Minibinder design against an Escherichia coli transferase

The target is a transferase from Escherichia coli, or possibly one domain of it: MIGANCLIGNYAFIRPGTIISNGVKIGFATEIKNAVIEAEATIGPQCFIADSVVANQAYLGAQVRTSNHRLDQQPVSVRTPEGIIATGCDKLGCYIGQRSRLGVQVIILPGRIISPNTQLGPRVIVERNLPPGTYSLRQELIRTGD

The starting minibinder is: DDDDDERRERKRLEKRAKKLRKKLKKKRRRRDDDDDDDDDRMRSLFGLLILLYAVIRDEEVELESLERIVAQAEMMLAQ

Nothing here was tested at the bench: the structures and all effects on binding are a model's predictions.

1. With R28K and E62P, the design ranks lower than the template, meaning the best design so far, here the starting one. Binder R28, in helix 1, had hydrogen-bonded to the backbone of target T87 and G88, while binder E62, in a loop, only grazed target N56 and Q98. The variant cannot be placed reliably on the target. Lysine offers fewer hydrogen-bond donors than arginine and proline restricts the backbone, so either could be responsible.

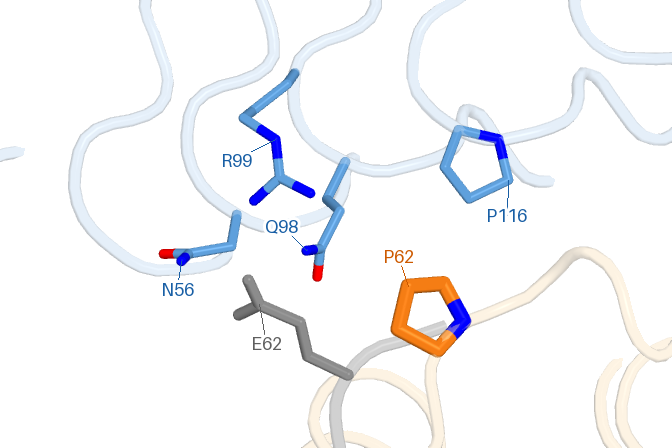
E62P near target N56, Q98, R99 and P116, with the old side chain in gray, the new one in orange and the target's residues in blue. These views use one predicted model apiece and draw its polar contacts as dashes; the description keeps to bonds found in a majority of the models.

2. R28N, F46R, L48K and L51P together rank lower. Besides the change at R28, the binder gives up hydrophobic side chains along helix 2: F46 lay against target T87, L48 against target S52, and L51 against target L92 and C94. No dependable binding mode emerges. Charges on a packing face and a proline within a helix are both plausible causes, but this step cannot separate them.

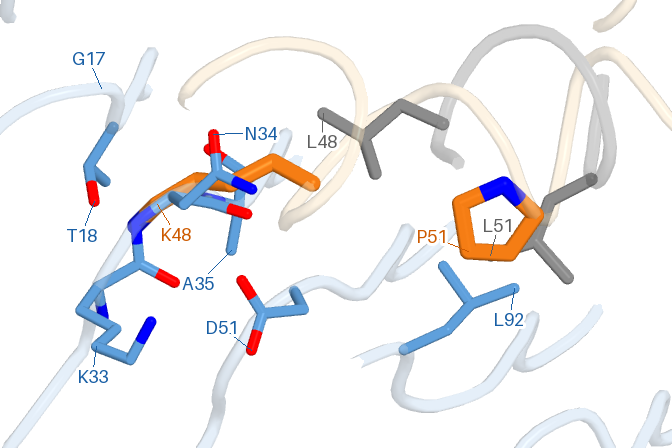
L51P and L48K laid onto the template's pose, near target N34, D51 and L92.

3. The combination I50H, R57K and E60T ranks higher and becomes the template. In binder helix 2, H50 keeps the isoleucine's contacts with target I85 and T87 but loses V78, and K57 preserves the salt bridge to target E82. In the following loop, T60 rests against target P132, whereas E60 made a backbone hydrogen bond to target Q98. Binder I69 also gains target Y95, while binder R28 and S65 lose hydrogen bonds to target G88 and E38, respectively. The improvement belongs to the set as a whole.

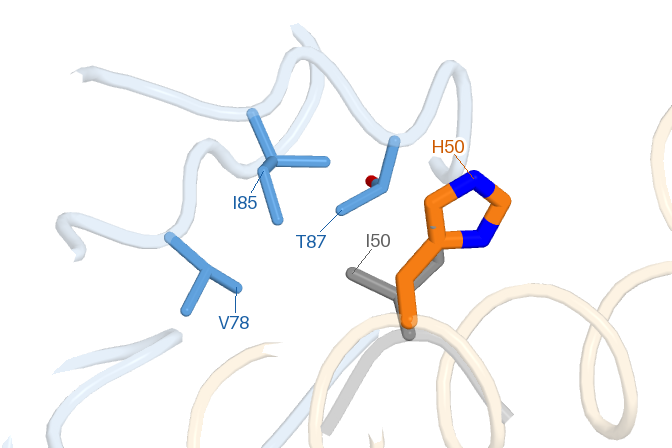
I50H beside target V78, I85 and T87.

4. E62W alone ranks far lower. The binder's glutamate sat at the fringe of target Q98, R99 and N117, and with tryptophan there the model finds no convincing placement. A small, flexible acid probably suits this polar patch and its arginine better than a bulky ring does. Even a position with faint contacts can be sensitive to substitution.

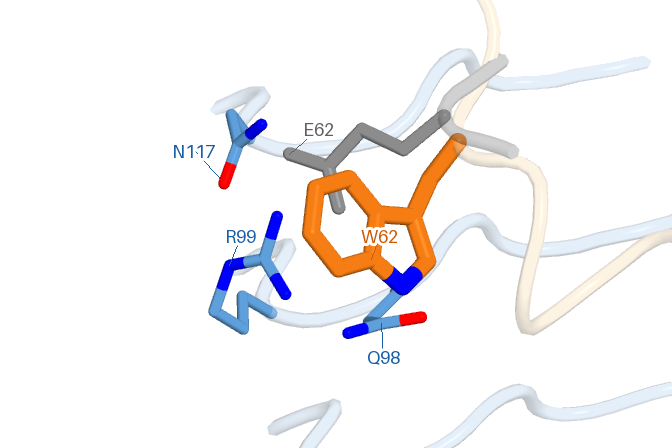
E62W laid onto the template's pose, near target Q98, R99 and N117.

5. L52A ranks lower. From binder helix 2, the leucine reached target V53 and Y95, whereas alanine makes no lasting contact. Binder S65 recovers its hydrogen bond to target E38, but this evidently does not compensate. The likely cost is the hydrophobic surface that the longer side chain covered.

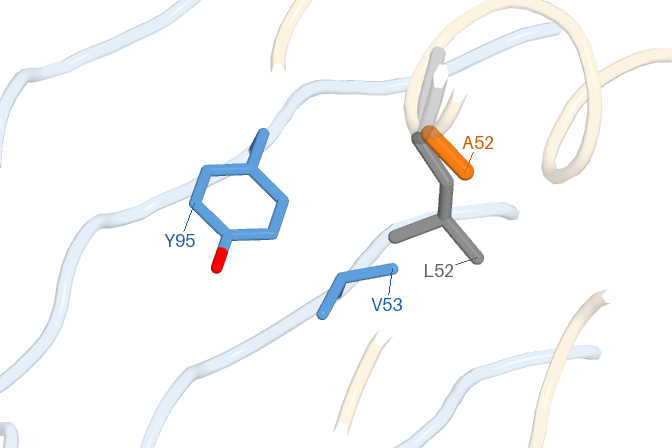
L52A beside target V53 and Y95.

6. S44G ranks higher and is carried forward. Serine in binder helix 2 hydrogen-bonded to target N34, and glycine only skims N34 and D51. Nearby, binder D40 gains a salt bridge to target K33 and a hydrogen bond to N34, and binder R41 meets target G17, although binder I69 loses target Y95. Removing the side chain may let this stretch settle more comfortably against the target, outweighing the lost bond.

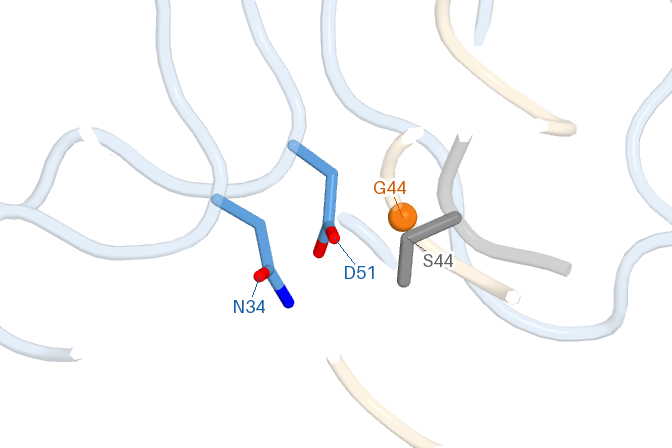
S44G next to target N34 and D51.

7. With L51Q, the design ranks far lower. The binder's leucine nestled among target V78, L92 and C94. Glutamine still touches L92 and hydrogen-bonds to the backbone of C94, but it loses V78, and binder R41 and V61 lose target G17 and Y95, respectively. A polar amide seems a poor fit for this hydrophobic site, even when it finds a bonding partner.

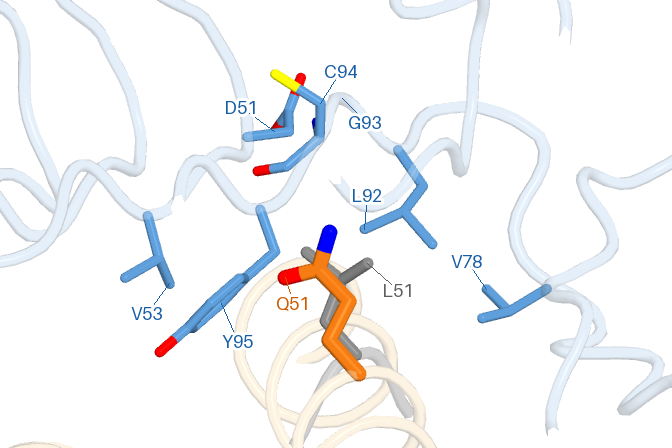
L51Q among target V78, L92, C94 and Y95.

8. R43E, L51Y, E62N and M76I rank far lower as a group. In the template, binder R43 forms a salt bridge with target D51 and a hydrogen bond to the backbone of target K91. Binder E62 now bonds to target Q98 and pairs with R99, and binder M76, in helix 3, covers target G17 and I19. The variant's position on the target is too uncertain to read contacts from. It removes the charges needed for those salt bridges and puts a large ring in the binder's L51 site, any of which could contribute.

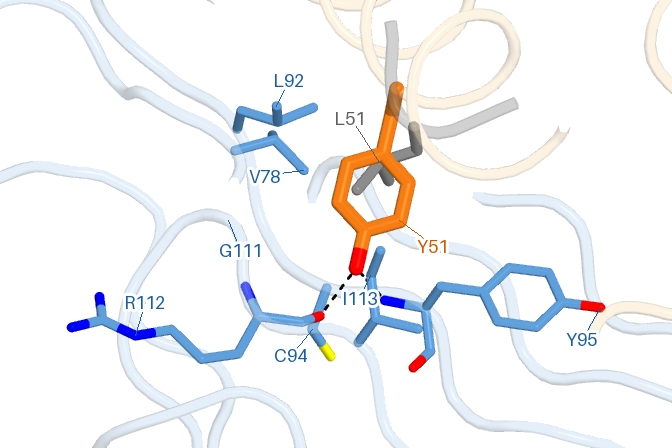
L51Y near target V78, L92, C94, Y95 and I113.

9. T60A ranks lower. Both residues touch target P132 from the binder's loop, so the local contacts do not explain the drop. Farther off, binder D40 loses its salt bridge to target K33 and binder R41 leaves target G17. Threonine may help hold the loop, and with it the binder, in position. The template keeps T60.

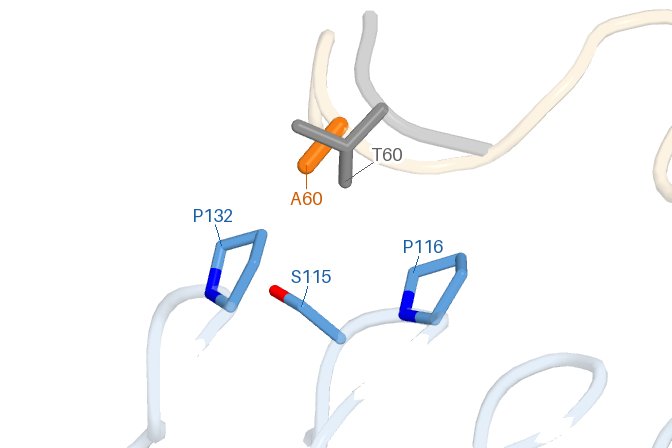
T60A near target S115, P116 and P132.

10. I69L ranks higher, giving a new template. In binder helix 3, isoleucine touched target E38 and V53, while leucine keeps only V53. New contacts appear elsewhere: binder A54 with target V78, binder K57 with target T80, and binder E62 with target P116. Meanwhile binder D40 and R41 lose their hold on target K33, N34 and G17. Leucine is branched differently and favors helices more, so it may seat the binder a little differently.

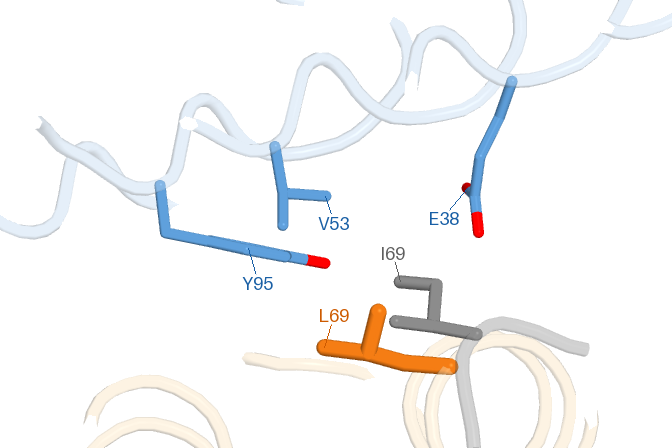
I69L beside target E38, V53 and Y95.

11. The pair H50M and D58M ranks higher, and both enter the template. Binder M50 lies against target T87 just as histidine did. The visible change is at binder position 58, where aspartate hardly reached target I113 and S115, and methionine spreads over T80, P81 and I113. A flexible nonpolar chain suits that largely nonpolar surface, which makes D58M the likelier contributor, though it is not tested alone.

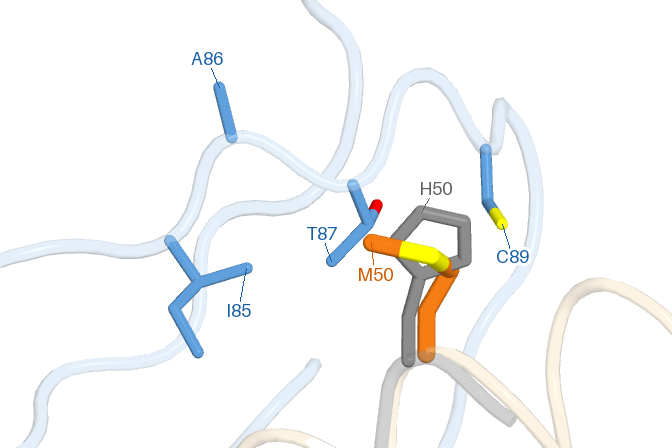
H50M near target I85, A86, T87 and C89.

12. F46Y, L48S and R68K rank far lower. Binder Y46 keeps the contact with target C89 and adds a hydrogen bond to the backbone of T87, but binder S48 scarcely reaches target V36, which leucine covered. In binder helix 3, R68 had a salt bridge to target E38, contact with N56 and a hydrogen bond to Q98, whereas lysine only brushes E38. Binder E64 also loses its bond to target Q98. Lysine keeps the charge but cannot bridge partners as arginine's broad head does. That loss and the shorter residue 48 are both suspects.

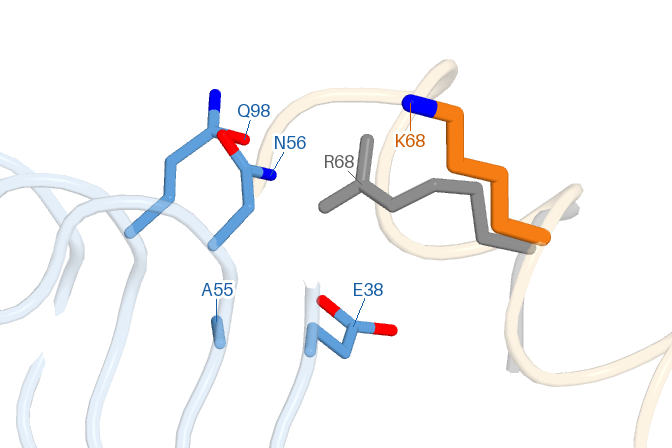
R68K among target E38, A55, N56 and Q98.

13. With D3E and Q72H, the design ranks about level with the template, which is retained. Binder position 3, in helix 1, stays clear of the target. In helix 3, Q72 lay on target I19 and V36. Histidine keeps V36 and trades I19 for contact and a hydrogen bond with target E38. The exchange appears roughly even, despite added contacts such as a backbone hydrogen bond from binder G44 to target N34.

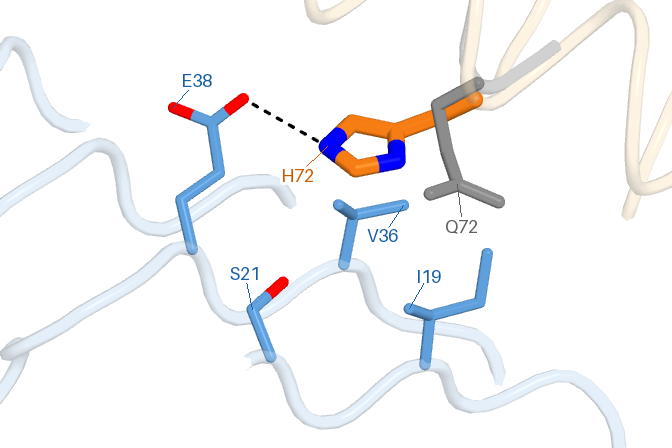
Q72H near target I19, S21, V36 and E38.

14. Combining E64M, R68N, L69V and M76W gives a design that ranks far lower. All lie in binder helix 3, and each weakens a contact. M64 loses the hydrogen bond to target Q98, N68 keeps only a faint touch of target E38, V69 falls short of target V53, and W76 leaves target I19. Binder T60 and E62 also slip from target P132 and P116. This helix appears to loosen its grip, and gains by binder G44 and L48 around target N34 do not make up for it.

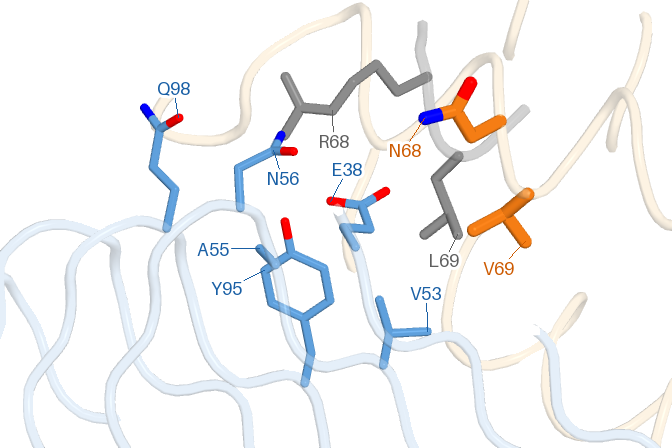
R68N and L69V near target E38, V53, N56 and Q98.

15. K23E ranks no differently to speak of and is not adopted. Neither side chain makes a persistent contact with the target from binder helix 1. Even a charge reversal seems to matter little at this spot away from the interface.

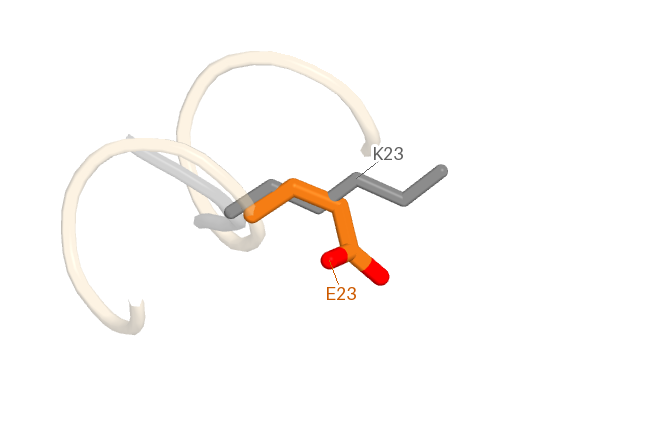
K23E, with no target residue near enough to be drawn.

16. L51F with V61K ranks far lower. Binder F51 keeps the leucine's contacts with target C94 and Y95 and extends to V78, L92, G93, G111 and I113. In the binder's loop, V61 lay against target Y95, while lysine only grazes Q98. Binder T60 loses target P132 and a hydrogen bond to S115, and binder E62 switches its hydrogen bond from target Q98 to Y95. The ring may crowd its site, or the lysine may displace the loop. Either way, touching more residues does not guarantee better predicted binding.

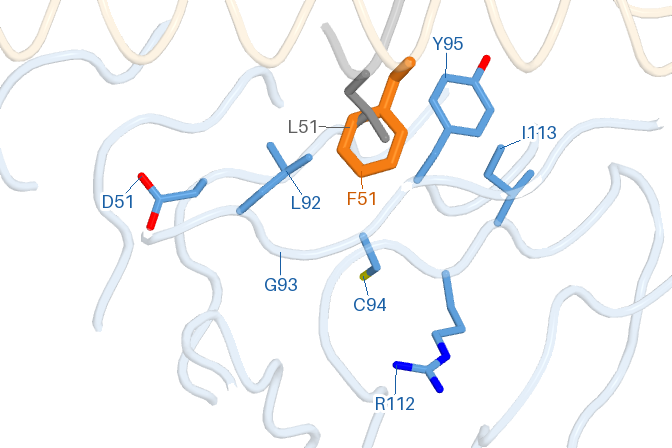
L51F among target L92, G93, C94, Y95 and I113.

17. R31A, D39M, Y53L and S65A rank higher and pass into the template. Binder positions 31 and 39 remain off the interface, and binder L53 skirts target I85 as tyrosine did. Binder A65 gives up serine's hydrogen bond to target Q98. Binder G44 gains a backbone hydrogen bond to target N34 and binder L51 meets target L92, but both also appeared in step 13 without benefit. The contacts thus explain little, and a steadier binder fold is only one possibility.

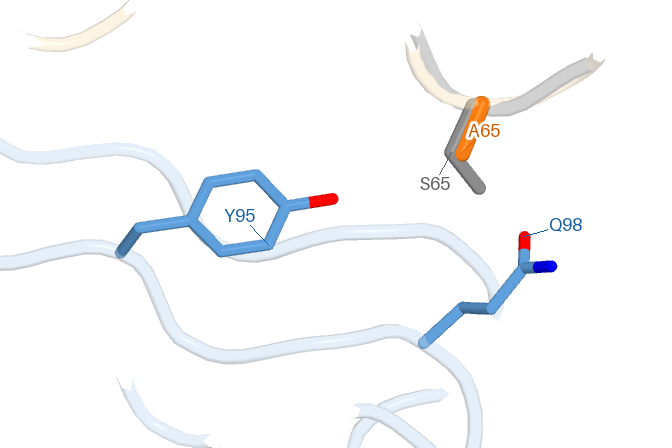
S65A beside target Y95 and Q98.

18. L48S, L51P, E62D and E64I rank far lower. Binder L48 had covered target N34 and S52, and binder L51 covered target L92, C94 and Y95. Binder E62 and E64 both hydrogen-bonded to target Q98, with E62 also pairing with R99. The model cannot settle on a complex. Proline probably disrupts helix 2, and the other substitutions shorten or remove interacting groups, so no single cause can be assigned.

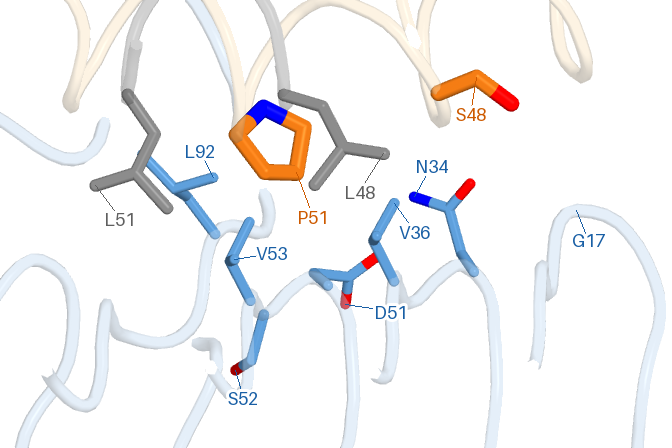
L51P and L48S near target N34, V36, S52, V53 and L92.

The best design overall is the template from step 17: DDDDDERRERKRLEKRAKKLRKKLKKKRRRADDDDDDDMDRMRGLFGLLMLLLAVIKMETVELEALERLVAQAEMMLAQ

It ranks far higher than the start and has a confidently predicted interface. Relative to the start, it carries R31A, D39M, S44G, I50M, Y53L, R57K, D58M, E60T, S65A and I69L.

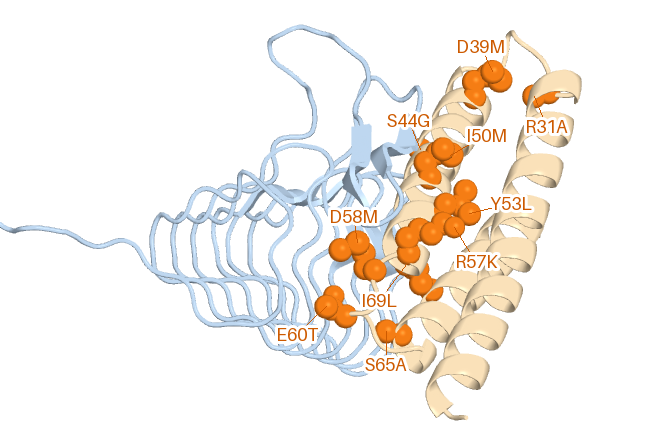
The whole final complex, with the target in pale blue, the binder in pale orange and the side chains that differ from the start as orange spheres.

For this target, the predictions favor a hydrophobic face on binder helix 2. Leucine at binder position 51 sits against target L92, C94 and Y95, and every design that replaces it ranks lower, although only glutamine is tested alone. Binder F46, L48, M50, A54 and V55 extend that face, and leucine is preferred to alanine at 52. At binder position 44, glycine is favored over serine beside target N34.

Around the binder's loop, the favored design has K57 paired with target E82, M58 over target T80, P81 and I113, T60 by target S115 and P132, and V61 on target Y95. The target's polar patch of E38, N56, Q98 and R99 is met by long charged side chains, binder E62, E64 and R68. Binder L69 and M76 add nonpolar contacts with target V53 and I19.

The predictions argue against glutamine at binder position 51, tryptophan at 62 and alanine at 52 or 60. Combined substitutions also suggest avoiding proline or aromatic rings at 51, serine or lysine at 48, and shorter replacements for R68.